# Building an antibody against an actinomycete ferredoxin

The target was a ferredoxin from Actinomycetes, one of a family of small iron-sulfur proteins that carry electrons. Its chosen site posed a mixed chemical problem. Acidic residues (D19, E21, D71, E79) lay among greasy or aromatic ones (L22, Y24, P74, W75, A76), with basic R31 and K67 nearby. A binder had to pair charges and cover nonpolar surface at once.

Target sequence: MTDTGTRTASGAGVTITIDHELCYGTGACARRASDVFVILGDVQAETGKSYVRADVAWDQVDGATVKSAADACPWAAIEVSG

The binder was an antibody Fv, a heavy and a light variable domain, numbered sequentially along each chain. Its contacts came mostly from the CDRs, the loops that recognize the target.

Starting design: VH: QVQLVQSGAEVKKPGSSVKVSCKASGGSYDFLVISWVRQAPGQGLEWMGWILIDYGKTNYAQKFQGRVIITADESSNTAYMELNSLKSEDTAVYYCAKDNTRIMVGGRYEAANYLDIWGQGTMVTVSS VL: DIVLTQTPLSLPVSLGDQASISCRSSQSVSKNSRYSLFHWYLQKPGQSPKLLIYKISNRASGVPDRFSGSGSGTDFTLKISRVEAEDLGVYFCSQSYGPKSITFGAGTKLELK

A model of the two together, with the target as the first chain:
């Protein structure tokens, strides 16, 4: 059984937590930081969720840009700490 | 501040459909989530569903799944609620309300999900 | 599905009385809840509902300090320290579960004796 409700990834002093109970897969975060976030699943069936990409180049991540992308979520599904 | 203005009262026959509009104007917001809530005469409040106008995404209360269709016109910031196969028990005031989905606390957003601005209501009467 | 049970359904008062309205949820609001959030609304006669208290105890803009909300777990209370005529109407508790649902209690009518 895969985890439901939360995805967490860390790198370059930044921790990203995505709460899948709040995420509706709108794509706002991925459009603003596509090198960090991706929408996986069927967005049209409202099963799509935001994930931190497995291939993030953490040495090139700008924490402010990631925070701005997280702040685009209507339901506050993405938390950025670090 | 956002204002929500709804279309006027309607009288409908059983078996027909009704479509109520809700136009948002004024205020400053990054996105707009509109919920629909109804109230039968002398009764409480019943949530029907919401729409995120900016993307057209919807979610419906289980009771209304299959009977309600919520749509939007992003260019005019207008949401629509259509209820099909009307019965006399659908007689109610239908409200739209803006869902304040998140609030800023200490430099970060937290979920909130309360209905902070309500339209004036639209009376829909279903009678033969 | 969340069920909210309000008590009492009718609360006759005299002006100046204290009033207390209870709401019990079938689903606990955990202390770290990011999704399960509790609110109160007031509907005055002939008007749309208005937000009164959000997230258990926060007064909405313009709400006088004679209104207070409290509670945790499954039990929540709205108190009015001194009822004024403008406070008459129907009070609804509400619980939201993130973007998934909004539930309302049946309402408590605050009315003059």
């Amino acid at each position: 059984m895969t985890d439901t409700g939360t995805r967490t990834a860390s790198g370059a002093g930044v921790t990203i937590t995505i709460d899948h109970e709040l995420c509706y897969g709108t794509g706002a975060c991925a459009r603003r930081a596509s090198d960090v976030f991706v929408i996986l699943g069927d967005v049209q069936a409202e099963t799509g969720k935001s994930y931190v990409r497995a291939d993030v180049a953490w040495d090139q991540v700008d924490g402010a840009t990631v925070k701005s992308a997280a702040d685009a979520c209507p339901w506050a599904a993405i938390e950025v700490s670090g | 501040q956002v204002q929500l203005v709804q279309s006027g009262a309607e009288v409908k026959k059983p078996g027909s459909s009704v479509k109520v509009s809700c136009k948002a104007s004024g205020g400053s917001y990054d996105f707009l989530v509109i919920s629909w809530v109804r109230q039968a005469p002398g009764q409480g409040l019943e949530w029907m569903g919401w729409i995120l106008i900016d993307y057209g995404k919807t979610n419906y209360a289980q009771k209304f799944q299959g009977r309600v269709i919520i749509t939007a016109d992003e260019s005019s910031n207008t949401a629509y609620m259509e209820l099909n196969s009307l019965k006399s028990e659908d007689t109610a005031v239908y409200y739209c309300a803006k869902d304040n989905t998140r609030i800023m606390v200490g430099g970060r957003y937290e979920a909130a999900n309360y209905l902070d601005i309500w339209g004036q209501g639209t009376m829909v009467t279903v009678s033969s | 599905d969340i069920v909210l049970t309000q008590t009492p359904l009718s609360l006759p008062v005299s002006l100046g009385d204290q009033a207390s309205i209870s709401c019990r949820s079938s689903q606990s609001v955990s202390k770290n809840s990011r999704y399960s959030l509790f609110h109160w609304y007031l509907q005055k006669p002939g008007q749309s509902p208005k937000l009164l208290i959000y997230k258990i105890s926060n007064r909405a803009s313009g709400v006088p300090d004679r209104f207070s909300g409290s509670g945790s777990g499954t039990d929540f209370t709205l108190k009015i320290s001194r009822v004024e005529a403008e406070d008459l109407g129907v009070y609804f508790c509400s619980q939201s579960y993130g973007p998934k649902s909004i539930t309302f209690g049946a309402g408590t009518k605050l009315e003059l004796k």

In this first parent, heavy W50 and light P99 covered Y24 and W75, while heavy R108 and light K100 paired with E79 and E21. All structures and binding effects described here were computed with a structure prediction model; none was measured.

## Heavy R108->G + heavy Y109->N

Both mutations fell in CDR-H3. The predicted binding outcome, with the parent as the point of comparison, was a loss, so the parent stayed. R108 had formed a salt bridge with target E79, and G108 made no steady contact. Y109 had packed against D71, where N109 formed an H-bond instead. Glycine has no charge to offer E79, which may explain the loss, though the two mutations were not separated.

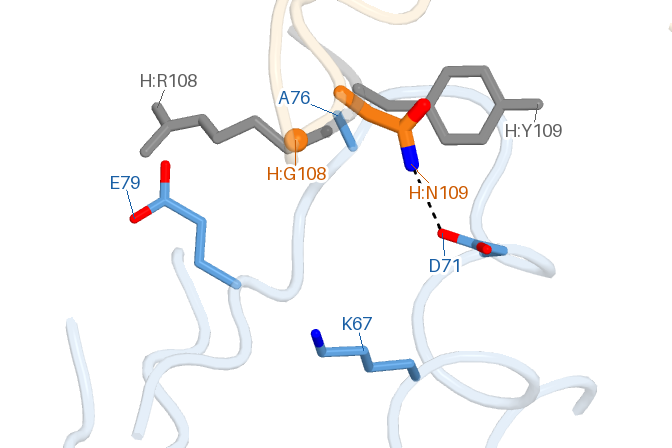
Heavy R108->G and Y109->N near target K67, D71, A76 and E79, with old side chains in gray, new ones in orange and target residues in blue. Here and below, any dashes link polar atoms that lie close in one sampled model; some don't hold up in repeat predictions, and the text doesn't count them.

## Heavy E110->V + light Y35->R

One mutation sat in CDR-H3, the other in CDR-L1. It seemed that this variant would bind far more strongly than the parent, by prediction, and both mutations were carried forward. E110 had made only slight contact with A76, and V110 made no steady one. Light Y35 had bonded to D19 and packed on D19, E21 and L22. R35 formed salt bridges with D3 and D19, plus an H-bond to the backbone of T4. Positive charge suits this acidic patch, a plausible contribution, but the pair shared the result.

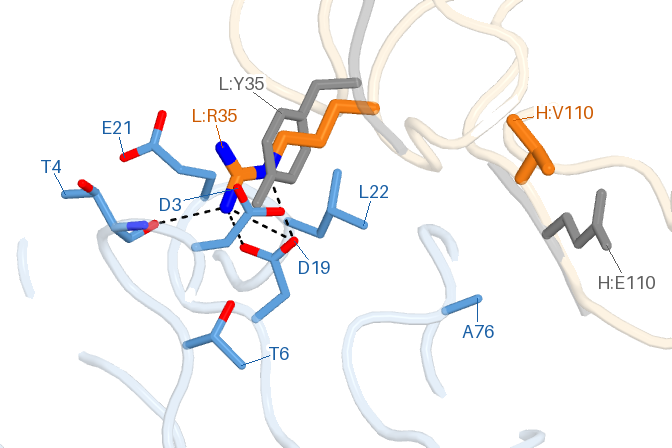
Light Y35->R and heavy E110->V, with target D3, T4, D19, E21, L22 and A76 among the residues drawn.

## Heavy T101->I + heavy Y109->I

Both mutations were in CDR-H3. Judged against the new parent, the variant's predicted hold on the target was much looser, and neither mutation was kept. The T101 side chain had made an H-bond to the backbone of P74 while packing on P74 and W75; I101 kept only the packing. Y109 had touched A76, whereas I109 rested on D71. Isoleucine's side chain cannot form H-bonds, so the missing bond to P74 was a reasonable suspect.

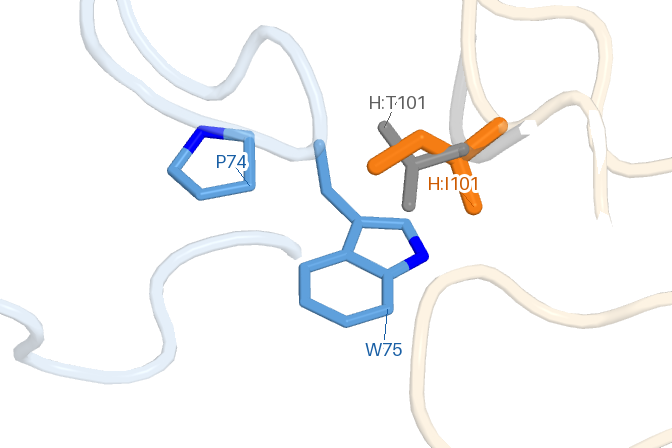
Heavy T101->I beside target P74 and W75.

## Heavy Y55->W + heavy T101->V

Here a CDR-H2 mutation joined one in CDR-H3. Predicted binding outlook: likely negative, and the parent was retained. Y55 had packed on A28; W55 packed on R31. V101, like isoleucine before it, held its place against P74 and W75 but lost the H-bond to the P74 backbone. That loss again offered a simple explanation, although tryptophan's part could not be ruled out.

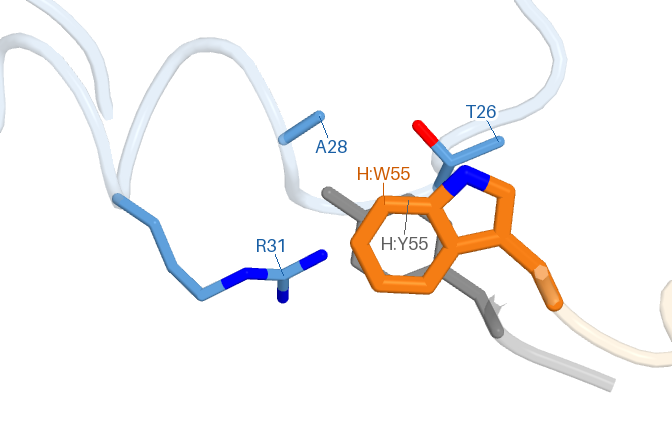
Heavy Y55->W near target T26, A28 and R31.

## Heavy N113->S + light P99->L

These mutations lay in CDR-H3 and CDR-L3. Honestly, the mutant looked like a large step backward in the predictions, and the parent stood. N113 had made an H-bond to W75, while S113 had no steady contact. Light P99 had packed on L22, Y24 and W75; L99 lost L22 but gained a backbone H-bond to Y24. Serine's shorter side chain may have been unable to keep the W75 contact, but the pairing left the blame unassigned.

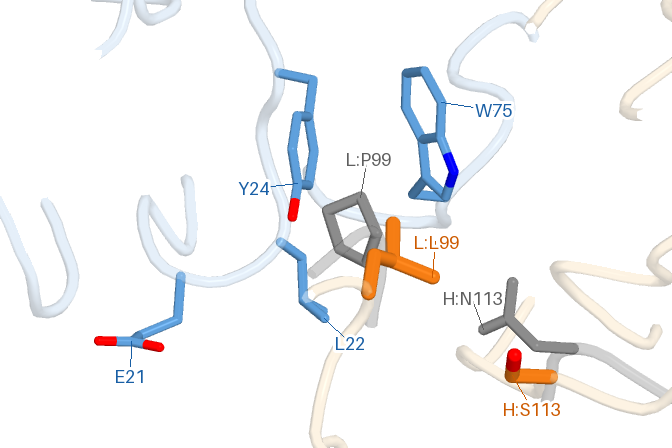
Light P99->L and heavy N113->S around target E21, L22, Y24 and W75.

## Heavy M104->R + heavy A111->P

Both mutations were again in CDR-H3. The predicted outcome, set against the parent, was a gain, and both were carried forward. M104 had no steady contact, and R104 came close to K67, a meeting of like charges that would not itself be expected to help. A111 had only grazed L22 and W75, while P111 packed on A76. Nonpolar proline against alanine was a sensible match, but the gain belonged to the pair.

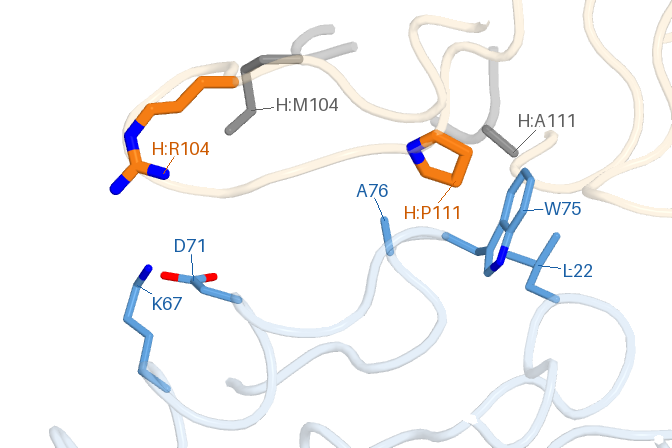
Heavy A111->P and M104->R near target L22, K67, D71, W75 and A76.

## Heavy S28->T + light S30->P

These positions were in CDR-H1 and CDR-L1. It seemed that the variant would bind about as strongly as the parent, by prediction, so the parent was unchanged. None of the old or new side chains made a steady contact with the target, which fits the flat result.

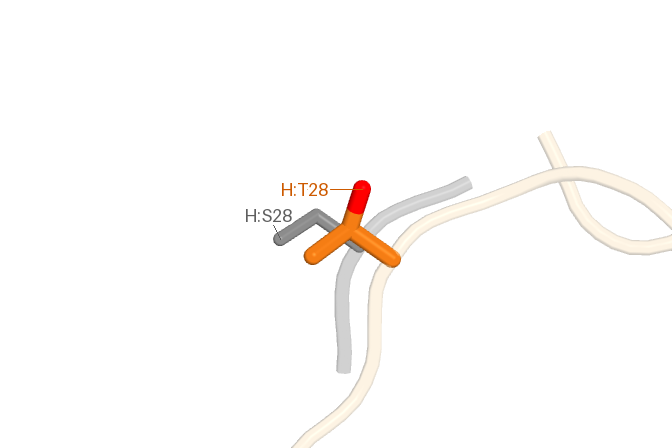
Heavy S28->T, with no target residue close enough to be drawn.

## Heavy T101->V + heavy R104->M

This CDR-H3 variant combined a valine already seen at 101 with a return to methionine at 104. Judged against the parent, its predicted hold was much looser, and neither mutation was kept. V101 packed on P74 and W75 but lost threonine's H-bond to the P74 backbone. M104 removed the like-charge approach to K67, which might have been expected to help. The lost H-bond remained the likelier cause, though the contacts did not show what R104 contributed.

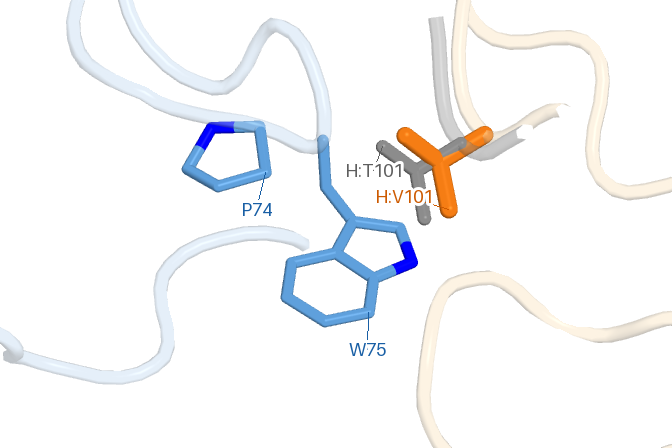
Heavy T101->V beside target P74 and W75.

## Light R35->Y + light K100->R

The mutations were in CDR-L1 and CDR-L3. Predicted binding outlook: likely neutral, with the parent retained. R35 had a salt bridge with D19 and an H-bond to the T4 backbone. Y35 gave those up but made an H-bond to D19 and still packed on D19, E21 and L22. R100 preserved K100's salt bridge with E21 and added packing on Y24. The positive charge kept at 100 may have helped offset the one lost at 35.

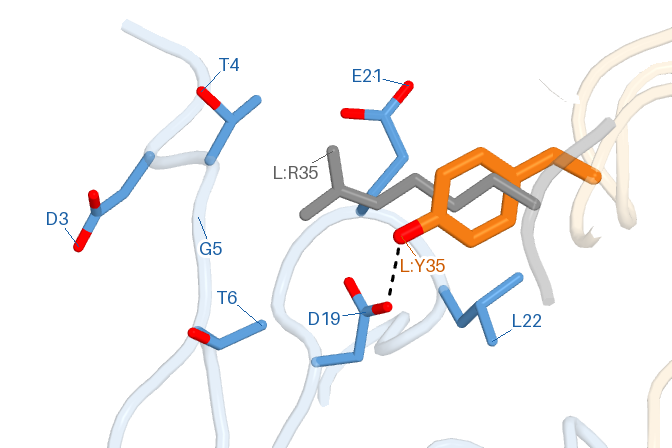
Light R35->Y among target residues including D3, T4, D19, E21 and L22.

## Heavy N113->D + light R35->K

One mutation was in CDR-H3, the other in CDR-L1. Honestly, the mutant looked like a step backward by prediction, and the parent stayed. D113 gained an H-bond to W75, which N113 had scarcely touched. K35 kept the salt bridge with D19 but lost the H-bond to the T4 backbone and the packing on D19. Tyrosine at 35 had also lost the T4 bond without an overall penalty, so the contacts did not settle the cause.

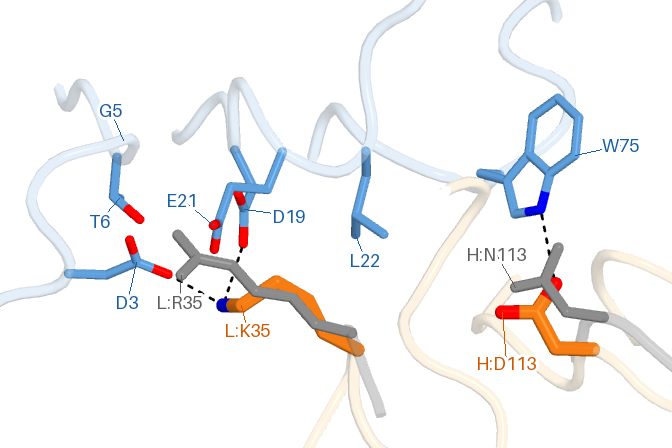
Light R35->K and heavy N113->D, with target D3, D19, E21, L22 and W75 among the residues drawn.

## Heavy F31->Q + light P99->G

These mutations were in CDR-H1 and CDR-L3. The predicted outcome, compared with the parent, was a wash, and neither was adopted. F31 had packed on P74; Q31 still did, and its side chain added an H-bond to the backbone of A72. G99 lost proline's packing on L22, Y24 and W75 but formed a backbone H-bond to Y24. Glutamine's polar contact may have helped balance the lost nonpolar cover.

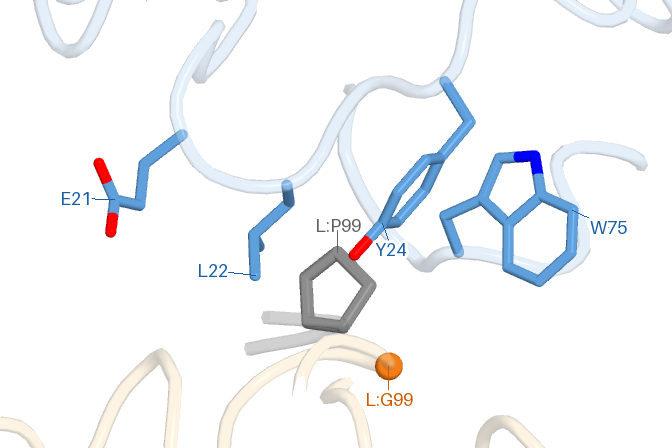
Light P99->G near target E21, L22, Y24 and W75.

## Heavy V33->L + heavy Y109->R

The mutations were in CDR-H1 and CDR-H3. It seemed that the variant would bind about as strongly as the parent, by prediction, which therefore remained. L33 packed on W75 just as V33 had. Y109 had packed on D71, and R109 added a salt bridge and an H-bond to that residue's backbone. Elsewhere, G107 lost its backbone H-bond to K67, which may have offset the new charge pairing.

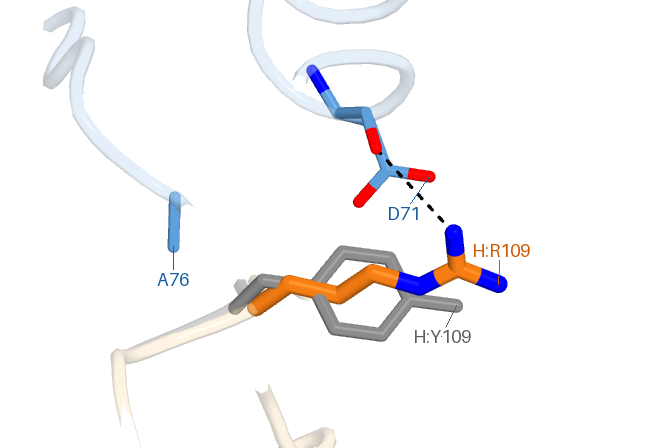
Heavy Y109->R near target D71 and A76.

## Heavy V33->Y + light R34->K

This variant changed CDR-H1 and CDR-L1. Judged against the parent, its predicted hold was looser, and the parent stood. Y33 kept V33's packing on W75 and added an H-bond. Light R34 had joined a salt bridge and packing on E79 with an H-bond to the A76 backbone; K34 kept only the salt bridge. Lysine matched the charge but not the wider set of contacts, a possible reason for the loss.

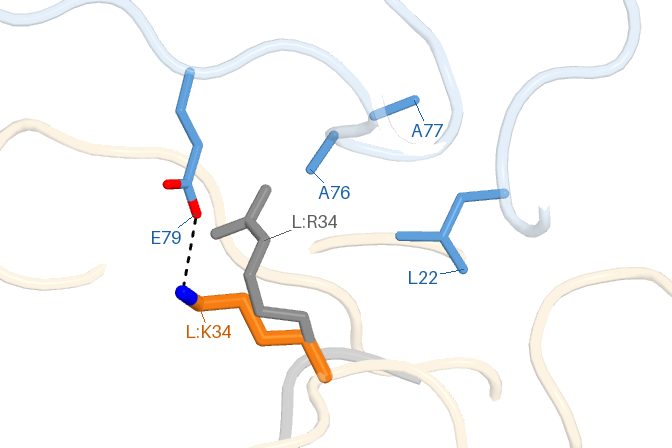
Light R34->K near target L22, A76, A77 and E79.

## Heavy G107->Y + light G98->D

Here glycines were replaced in CDR-H3 and CDR-L3. Predicted binding outlook: likely strongly negative, and neither mutation was kept. Y107 retained G107's backbone H-bond to K67. G98 had lightly touched L22, while D98 had no steady contact; nearby, light Y97 lost its H-bond to E21. Adding negative charge close to acidic E21 may have been unfavorable, but tyrosine's bulk at 107 was also untested alone.

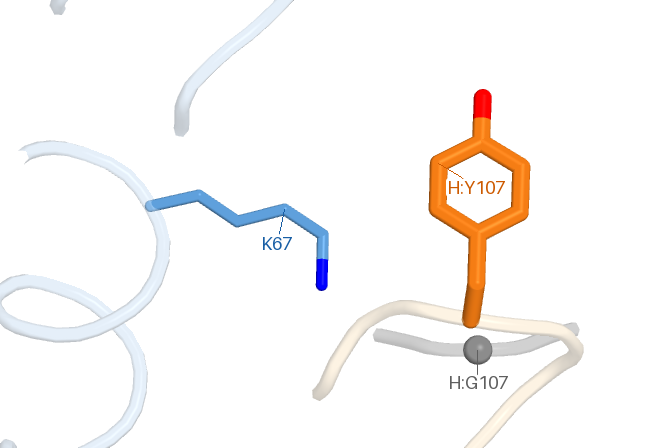
Heavy G107->Y beside target K67.

## Heavy N100->V + light S36->N

These mutations sat in CDR-H3 and CDR-L1. Honestly, the mutant looked like an improvement by prediction, and both mutations were carried forward. Neither position contacted the target steadily before or after, and light R35 even lost packing on D19 and L22. The contacts did not explain the gain.

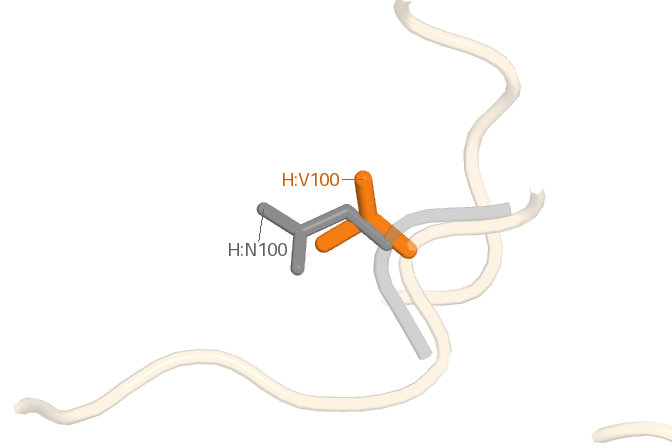
Heavy N100->V, with no target residue close enough to be drawn.

## Heavy F31->V + heavy R102->V

The mutations were in CDR-H1 and CDR-H3. The predicted outcome, with the parent as comparison, was a large loss, so the parent survived. F31 had packed on P74, and R102's side chain had made H-bonds to the backbones of D71 and C73. The model could not place the variant reliably, so its new contacts could not be read. Valine cannot replace arginine's H-bonds, a likely part of the problem, though F31->V was not tested separately.

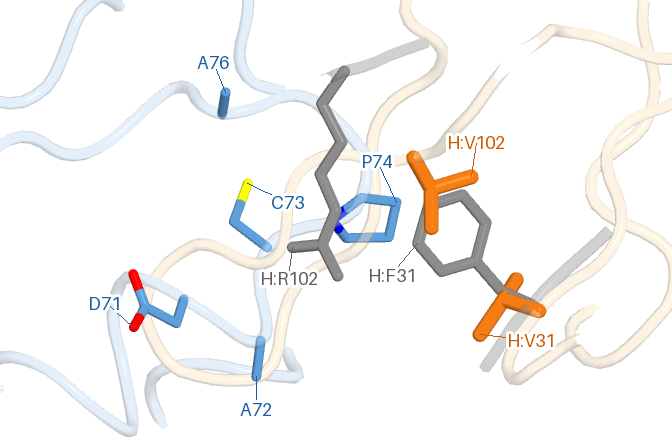
Heavy R102->V and F31->V, laid onto the earlier design's pose, near target D71, A72, C73, P74 and A76.

## The final design

The best design was the parent that emerged from heavy N100->V + light S36->N. It also carried heavy M104->R, E110->V and A111->P, and light Y35->R. Its predicted binding was far better than the starting design's.

Final design: VH: QVQLVQSGAEVKKPGSSVKVSCKASGGSYDFLVISWVRQAPGQGLEWMGWILIDYGKTNYAQKFQGRVIITADESSNTAYMELNSLKSEDTAVYYCAKDVTRIRVGGRYVPANYLDIWGQGTMVTVSS VL: DIVLTQTPLSLPVSLGDQASISCRSSQSVSKNSRRNLFHWYLQKPGQSPKLLIYKISNRASGVPDRFSGSGSGTDFTLKISRVEAEDLGVYFCSQSYGPKSITFGAGTKLELK

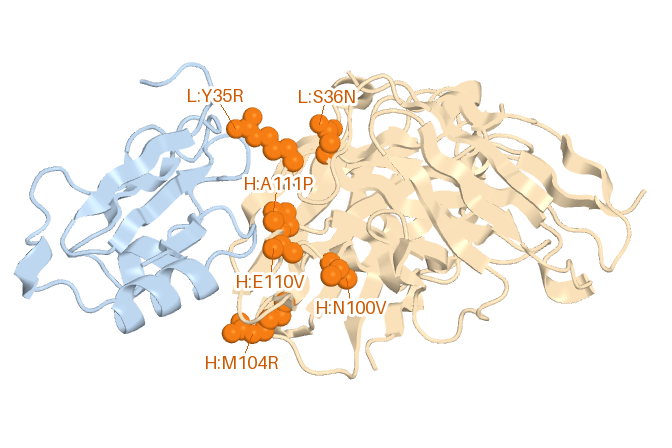
The whole final complex, with the target in pale blue, the binder in pale orange and the side chains that differ from the start as orange spheres.

## What this target wants from a binder

The predictions favor a polar side chain at heavy 101 that bonds to the P74 backbone while packing on W75. All three variants with isoleucine or valine there lost, though each carried a second mutation. They also favor keeping heavy R102 for the D71 and C73 backbones, and heavy R108 for E79, with the same caution about paired changes.

Around W75, heavy 33 suits a modest nonpolar side chain: valine and leucine served alike, while tyrosine appeared only in a losing pair. Light P99 covers L22, Y24 and W75; leucine accompanied a large loss, yet glycine was tolerated alongside heavy F31->Q. Heavy W50, K57 and N59 hold the Y24 side but were never varied.

Facing D19, E21 and E79, the light chain benefits from positive or H-bonding groups. Arginine or lysine at 100 can pair with E21, and arginine at 34 makes more contacts than lysine. At 35, arginine and tyrosine both remain plausible. The predictions advise against stripping H-bonding groups from heavy 101 and 102, and urge caution about adding acid near E21 or bulk at heavy 107.